Shaping a minibinder against a SnoaL-like domain protein

How can a small helical protein cover a surface where greasy and polar groups lie side by side? On this target, a SnoaL-like domain protein from Stappiaceae, leucine, methionine and tyrosine sit close to serine, threonine, glutamine and exposed backbone. Burying hydrocarbon is generally favorable, but a polar group that loses its water usually needs a new partner.

Target sequence: MSTKYSKNLQTWLDMLEEGKDLSKLSAQIAQDCVFYSPVLHTPQKGQQLTTMYLYGASQVLGVNKSFKYIRILDCEENAVLEFETEIDGIIVNGIDMIHWNEEGLIDDFKVMLRPLKAMTIVQTKMAELLETIKTPAKISG

Starting binder, 67 residues: SPEEDRERAEFIKLAINFYMGYRRQADSEEAKEEAEEQMEQLIEQLAEINPEDAEIARERLDELRAQ

This is the structural model for those sequences.
């Protein structure tokens, strides 16, 4: 066997290869996880919010089935995964920065994007997706 | 701050709607129960900020379970 990524990172990568299952995604996320969106200023606290945003982001970033990790830096408890994808003719280049706690659960997940046009299209597509979640349940949920 | 609390409550309510939609589309009892458990945890978090909205969310969860 050749070199392998750390156990935690390999679990993350394996889930992505299988297609995102909400339950499998949620099972990797710590109850106290914090998610840092590339476009929202407010960090999103907790397993449920983190899971929702990661699931939604996978739909947006994967829309043309062009999403791929192009560079991975693996440091056991931390990883930086550079990705590239395409949305409406715009190349989106970004990173997922992940930290795992001692139990092997994700407790910090940051997404950063470039260039500005990529941030703008992702913001627009995420807002559209989140709006469909509000309807027909209205604002009060 | 009050603004931060209001913003967080809005995100929690959005997540409740997300899990409610997922539960409606789930094709196994296990997936339905998991979604309901996530909604209950979100409702508890919401109750710490806005008890009235949390009560509304509990009523919606109860209605969903009765279906």

Structures and outcomes alike are computed, so a prediction, not a laboratory assay, settles each comparison. Every step makes a mutation in the reference, the best design so far, and is judged against it.

Problem 1. A15S adds a hydroxyl to a small side chain in the binder's first helix. How does the design respond?

Solution. Predicted affinity decreases sharply, and A15 stays. The alanine rests against target L49, whereas serine only grazes Q48, L49 and M52. Binder R8 also loses its hydrogen bond to the backbone of target K45, and binder F11 comes off L49. A hydroxyl is probably costly to bury in this largely nonpolar spot.

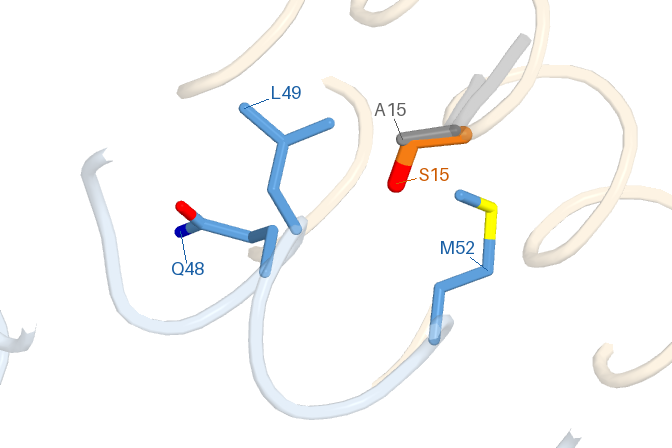
A15S, with the old side chain in gray, the new one in orange, and target Q48, L49 and M52 in blue. Here and below, any dashes link polar atoms that lie close in one sampled model; the text follows the consensus of the predictions, so the two can differ.

Problem 2. What follows when E34D shortens an acidic side chain in the binder's second helix?

Solution. Predicted affinity is about the same, so the reference stands. Glutamate both packs against target S23 and hydrogen bonds to it, while aspartate keeps only the bond. Neither that lost packing nor the loss of binder A15's contact with target L49 appears to matter much.

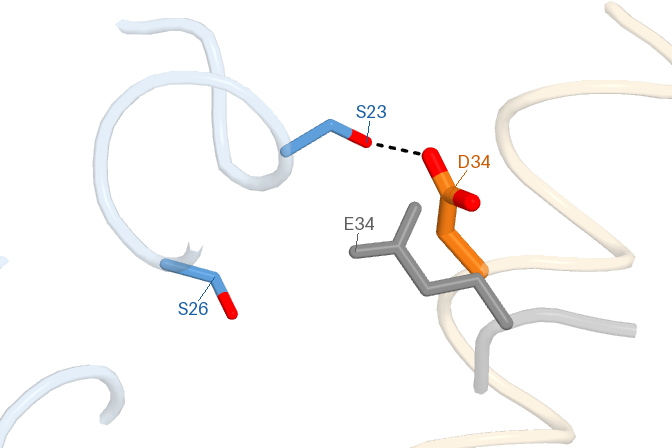
E34D beside target S23 and S26.

Problem 3. E7F trades an acid for an aromatic ring early in the first helix. What is the effect?

Solution. There is a large decrease in predicted affinity, and E7 is retained. Glutamate lies against target T42 and hydrogen bonds to it. With phenylalanine the binder adopts a different pose, setting the ring against target L40, Y53, M126, A127 and L130. These new contacts apparently cannot make up for abandoning the original arrangement.

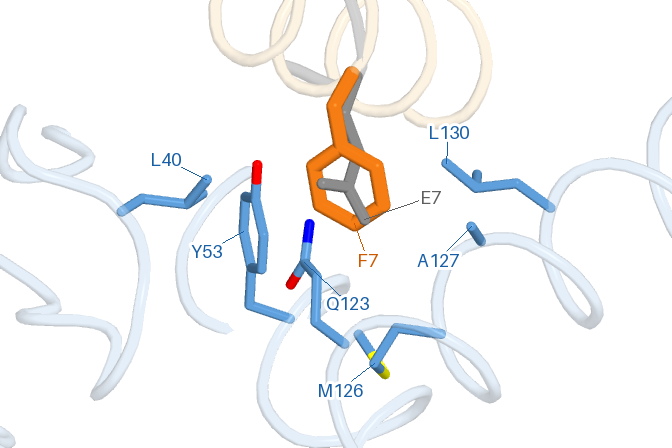
E7F, with the old binder laid onto the new pose, near target L40, Y53, M126, A127 and L130.

Problem 4. How does Y19W, a larger aromatic in the first helix, compare with the reference?

Solution. Predicted affinity decreases, and tyrosine stays. Tryptophan preserves the packing against target L22 and Q48 and the hydrogen bond to the Q48 backbone, and it also reaches T51. The contacts do not explain the decline, though the bulkier ring may fit less comfortably.

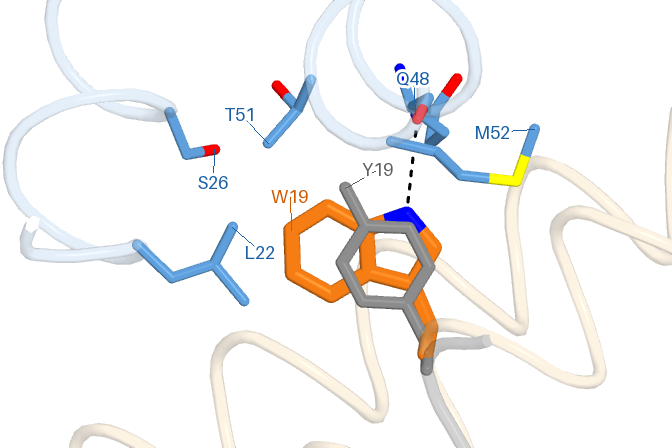
Y19W among target L22, S26, Q48, T51 and M52.

Problem 5. E34I replaces an acid in the second helix with a branched hydrocarbon. What happens?

Solution. Predicted affinity increases, and E34I enters the reference. Isoleucine gives up the hydrogen bond to target S23 but still packs there. Binder Y19 gains a bond to the backbone of target M52, binder Q38 switches its bond from target Q48 to Q47, and binder Q41 settles against Q48. Binder L14 and A15 lose their packing with target M52 and L49, respectively. The benefit may come from this rearrangement, or from no longer holding a charge at the edge of the interface.

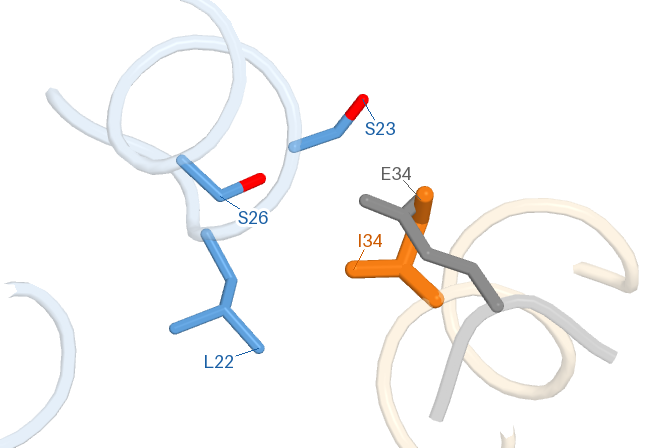
E34I beside target L22, S23 and S26.

Problem 6. What does Q38Y do by exchanging an amide for a phenol in the second helix?

Solution. Little changes in predicted affinity, and Q38 remains. Tyrosine keeps the hydrogen bond to target Q47 and the packing against Q48, and it extends to S26 and T51. Binder Q41 trades packing for a bond to Q48, while binder F11 leaves target L49. The broader footprint brings no clear advantage.

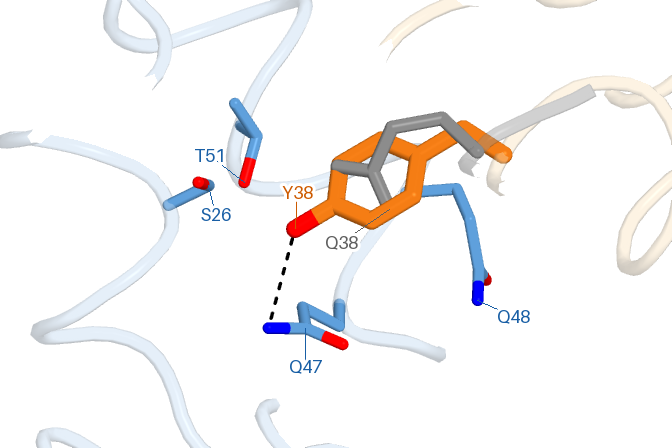
Q38Y with target S26, Q47, Q48 and T51.

Problem 7. R8L puts a shorter, uncharged side chain into the first helix. How does it fare?

Solution. Predicted affinity decreases steeply, so R8 stays. Arginine hydrogen bonds to the backbone of target K45, whereas leucine finds no lasting partner. Binder E7 also loses its packing against target T42, and binder Y19 its bond to the M52 backbone. Gains elsewhere, including a bond from binder N17 to the backbone of target I133, do not compensate. Arginine's reach and hydrogen-bonding tip probably both matter.

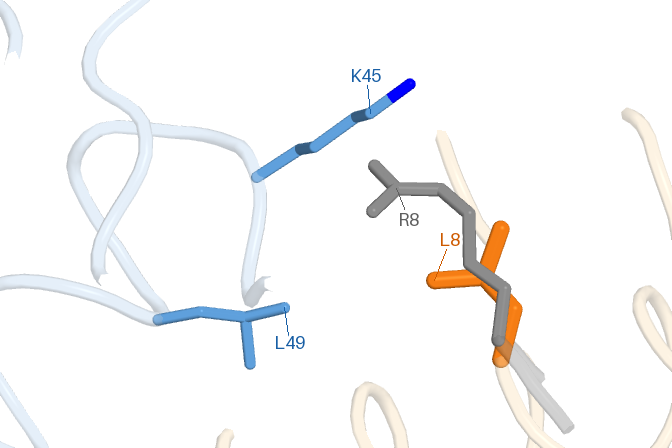
R8L near target K45 and L49.

Problem 8. F18W enlarges an aromatic side chain in the first helix. What is the result?

Solution. An increase in predicted affinity makes E34I/F18W the reference. Phenylalanine lies against target L22, M52, Y55 and I133. Tryptophan keeps all of these and adds L130, although binder F11 loses its packing with target L49. The larger ring plausibly covers this hydrophobic patch more completely.

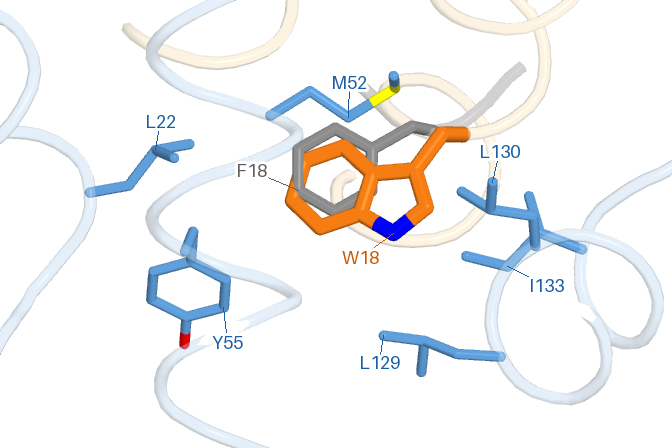
F18W among target L22, M52, Y55, L129, L130 and I133.

Problem 9. What comes of R60E, a charge reversal in the binder's third helix?

Solution. Predicted affinity holds about level, and the mutation is not carried forward. Neither arginine nor glutamate makes a persistent contact with the target, which is probably why the sign of the charge matters so little.

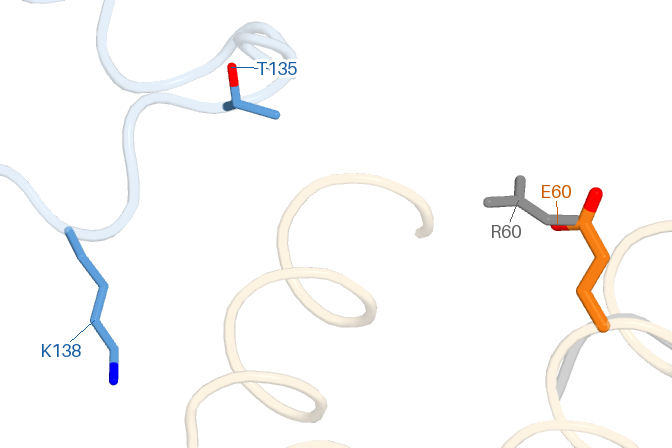
R60E with target T135 and K138.

Problem 10. Y19K swaps a ring in the first helix for a flexible, positively charged chain. What follows?

Solution. Predicted affinity decreases greatly, and Y19 is kept. Tyrosine lies against target L22, Q48 and M52 and hydrogen bonds to the backbone of Q48 and M52. Lysine retains only the packing with Q48. The binder shifts, bringing its E4 and E7 onto target L40 and breaking the links from E7 and R8 to target T42 and K45. The ring thus seems to help position the whole helix.

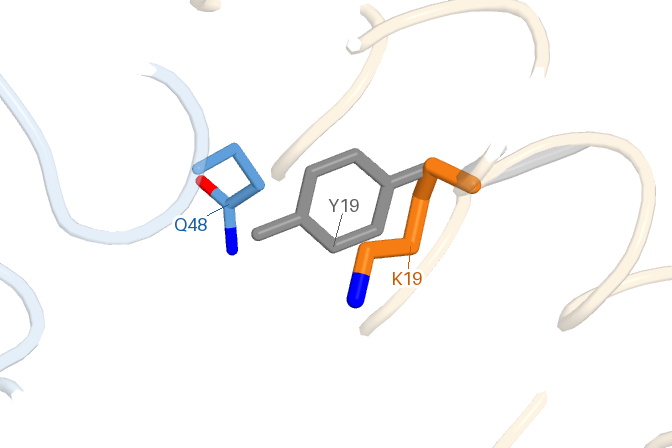
Y19K near target Q48, with the old binder laid onto the new pose.

Problem 11. I34L moves the branch point of a side chain in the second helix. Does that matter?

Solution. There is no clear change in predicted affinity, so I34 stays. In the current reference, isoleucine only brushes target L22, S23 and S26, while leucine packs against L22 and S23. The hydrocarbons perform alike, as the acids did, suggesting that nonpolar character counts for more here than exact shape.

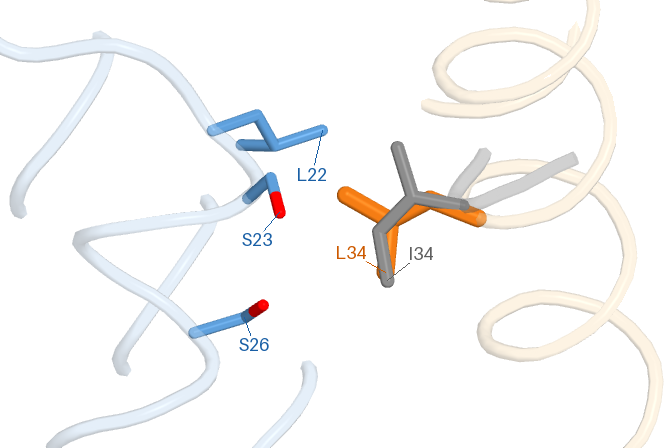
I34L beside target L22, S23 and S26.

Problem 12. How does the design respond to W18Y, which replaces indole with phenol in the first helix?

Solution. A large decrease in predicted affinity leaves W18 in place. Tryptophan spans target L22, M52, Y55, L130 and I133, but the tyrosine variant cannot be placed reliably on the target, so its contacts are unknown. Since phenylalanine supported an interface here, smaller size alone is an unlikely cause. The hydroxyl may be poorly suited to this greasy patch.

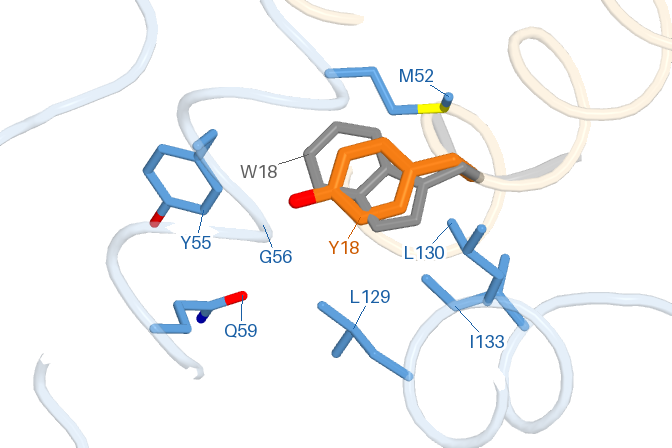
W18Y, laid onto the earlier design's pose, with target M52, Y55, L130 and I133 among its neighbors.

Problem 13. Y22F removes a hydroxyl from a ring in the first helix. What is the effect?

Solution. Predicted affinity is essentially unchanged, and the reference keeps Y22. Either ring rests against target L22 and Y55, so the contact appears to depend on the aromatic surface, with little help from the hydroxyl.

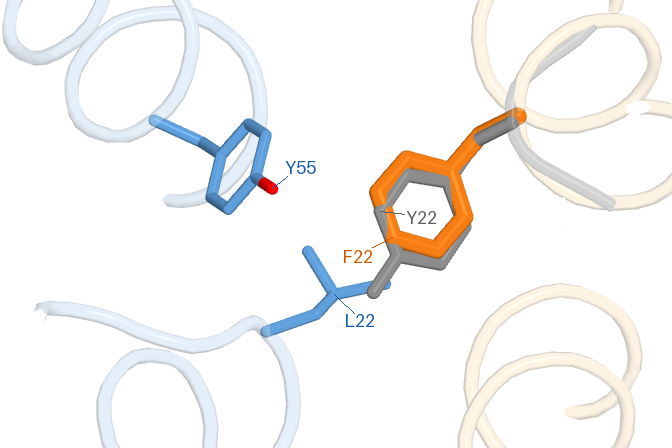
Y22F against target L22 and Y55.

Problem 14. What happens when E10M turns an acid in the first helix into a flexible, nonpolar residue?

Solution. Predicted affinity decreases sharply, and E10 remains. Glutamate has no stable contact with the target, yet the methionine variant yields no dependable binding arrangement. The contacts do not explain this result.

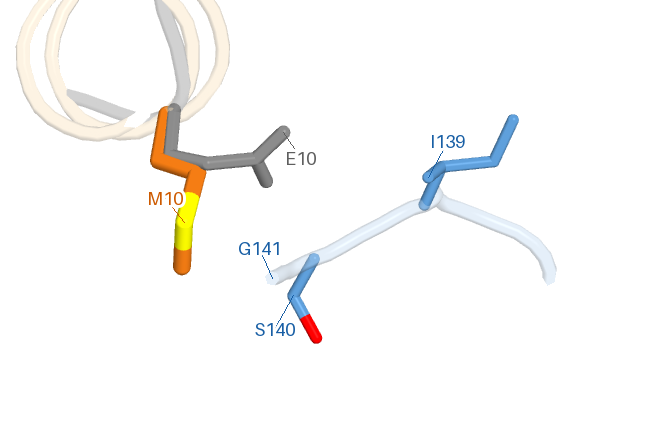
E10M, laid onto the earlier design's pose, near target I139, S140 and G141.

Problem 15. E10D shortens the same side chain while keeping its charge. How does it compare?

Solution. Predicted affinity stays about where it was, and the reference is unchanged. Neither acid engages the target steadily. Taken with E10M, this hints that negative charge or polarity is useful here even without a direct partner.

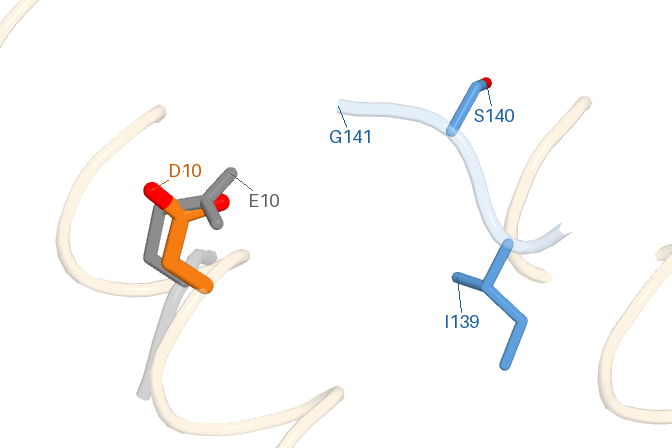
E10D near target I139, S140 and G141.

Problem 16. E7L replaces an acid in the first helix with a hydrocarbon of similar size. What is the outcome?

Solution. The decrease in predicted affinity is large, so E7 stays. Leucine's side chain cannot supply glutamate's hydrogen bond to target T42, and no trustworthy pose emerges. Phenylalanine also fared poorly here, which points to lost polar character more than to a particular shape.

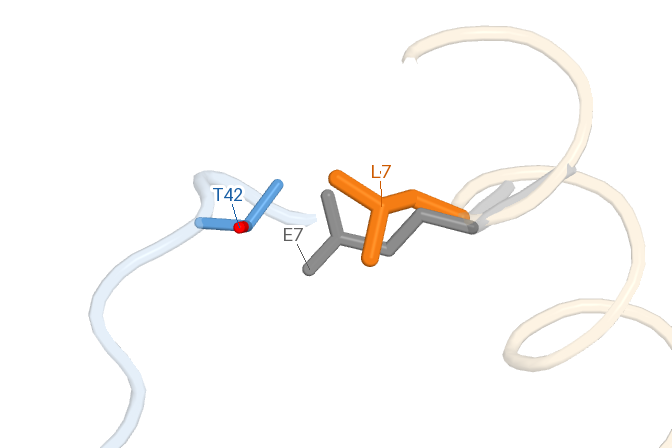
E7L, laid onto the earlier design's pose, beside target T42.

Problem 17. R8L is made again in the first helix, now in a reference carrying E34I/F18W. How does it do here?

Solution. Predicted affinity decreases, though by less than before, and R8 is kept. Leucine now leans against target K45 but cannot reproduce arginine's backbone bond. Binder Q45 bonds to that backbone instead, giving up target Q48, and binder E7 again loses its packing with target T42. The substitute contacts may soften the loss.

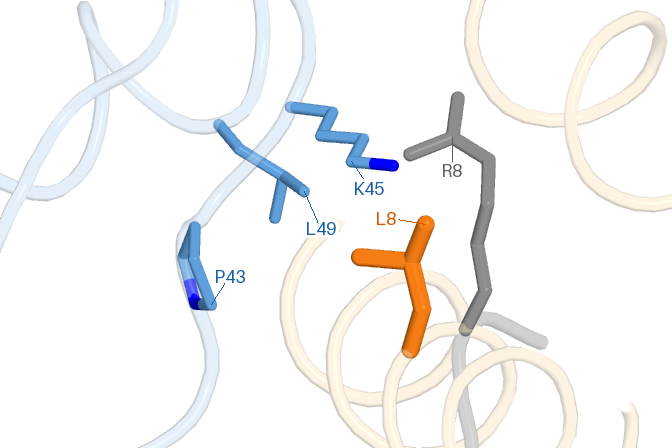
R8L with target P43, K45 and L49.

Problem 18. What does Q38F do by putting a purely nonpolar ring in the second helix?

Solution. Predicted affinity scarcely moves, and Q38 stays. Phenylalanine covers target S26, Q47, Q48 and T51 but lacks glutamine's bond to Q47. Binder E30 now meets target S23 and binder Q41 bonds to Q48, while binder W18 loses target L22. Gains and losses may roughly cancel.

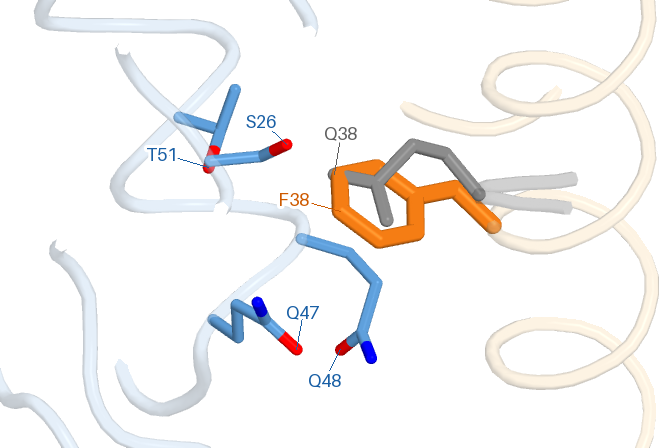
Q38F with target S26, Q47, Q48 and T51.

Problem 19. Y19E puts an acid in place of a ring in the first helix. What results?

Solution. Predicted affinity decreases steeply, and Y19 remains. Whereas tyrosine fits against target L22, Q48 and M52 and bonds to the backbone there, the glutamate variant has no reliably predicted placement. As with lysine, losing the ring and bringing a charge into a partly buried spot are plausible causes.

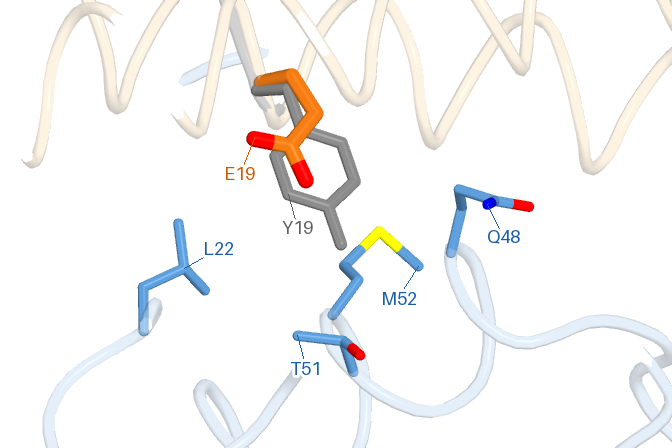
Y19E, laid onto the earlier design's pose, among target L22, Q48, T51 and M52.

The best design overall is E34I/F18W. Its predicted affinity is far higher than that of the start, and its interface is modelled with confidence.

Final binder: SPEEDRERAEFIKLAINWYMGYRRQADSEEAKEIAEEQMEQLIEQLAEINPEDAEIARERLDELRAQ

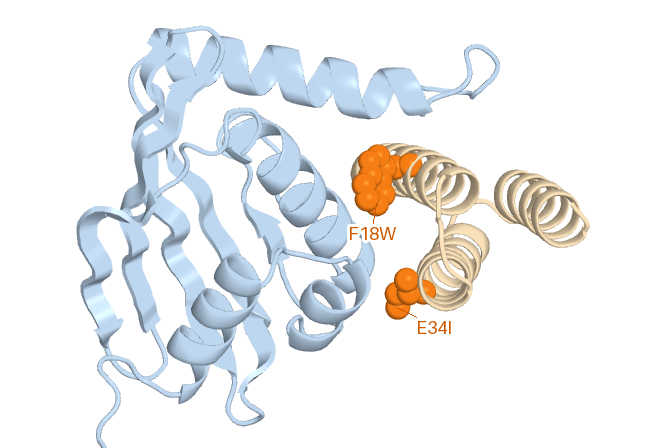
The final complex, with the target in pale blue, the binder in pale orange, and the E34I/F18W side chains as orange spheres.

The predictions favor a binder whose first helix lays aromatic rings across the target's hydrophobic patch. Position 18 does best with tryptophan, covering target L22, M52, Y55, L130 and I133, and poorly with tyrosine. Position 19 prefers tyrosine, which combines packing with hydrogen bonds to the backbone of target Q48 and M52, over tryptophan or either charge. Position 22 accepts tyrosine or phenylalanine, and position 15 favors alanine over serine. Binder F11 and L14 add nonpolar packing, though neither was varied.

Around this core, the predictions favor glutamate at binder position 7 for target T42, arginine at 8 for the K45 backbone, and an acid at 10 for reasons the contacts leave open. On the second helix, isoleucine or leucine suits position 34, near target S23, while position 38 tolerates glutamine, tyrosine or phenylalanine. The changes to avoid are hydrophobic replacements at 7, 8 and 10, a hydroxyl at 15 or 18, and a charge at 19.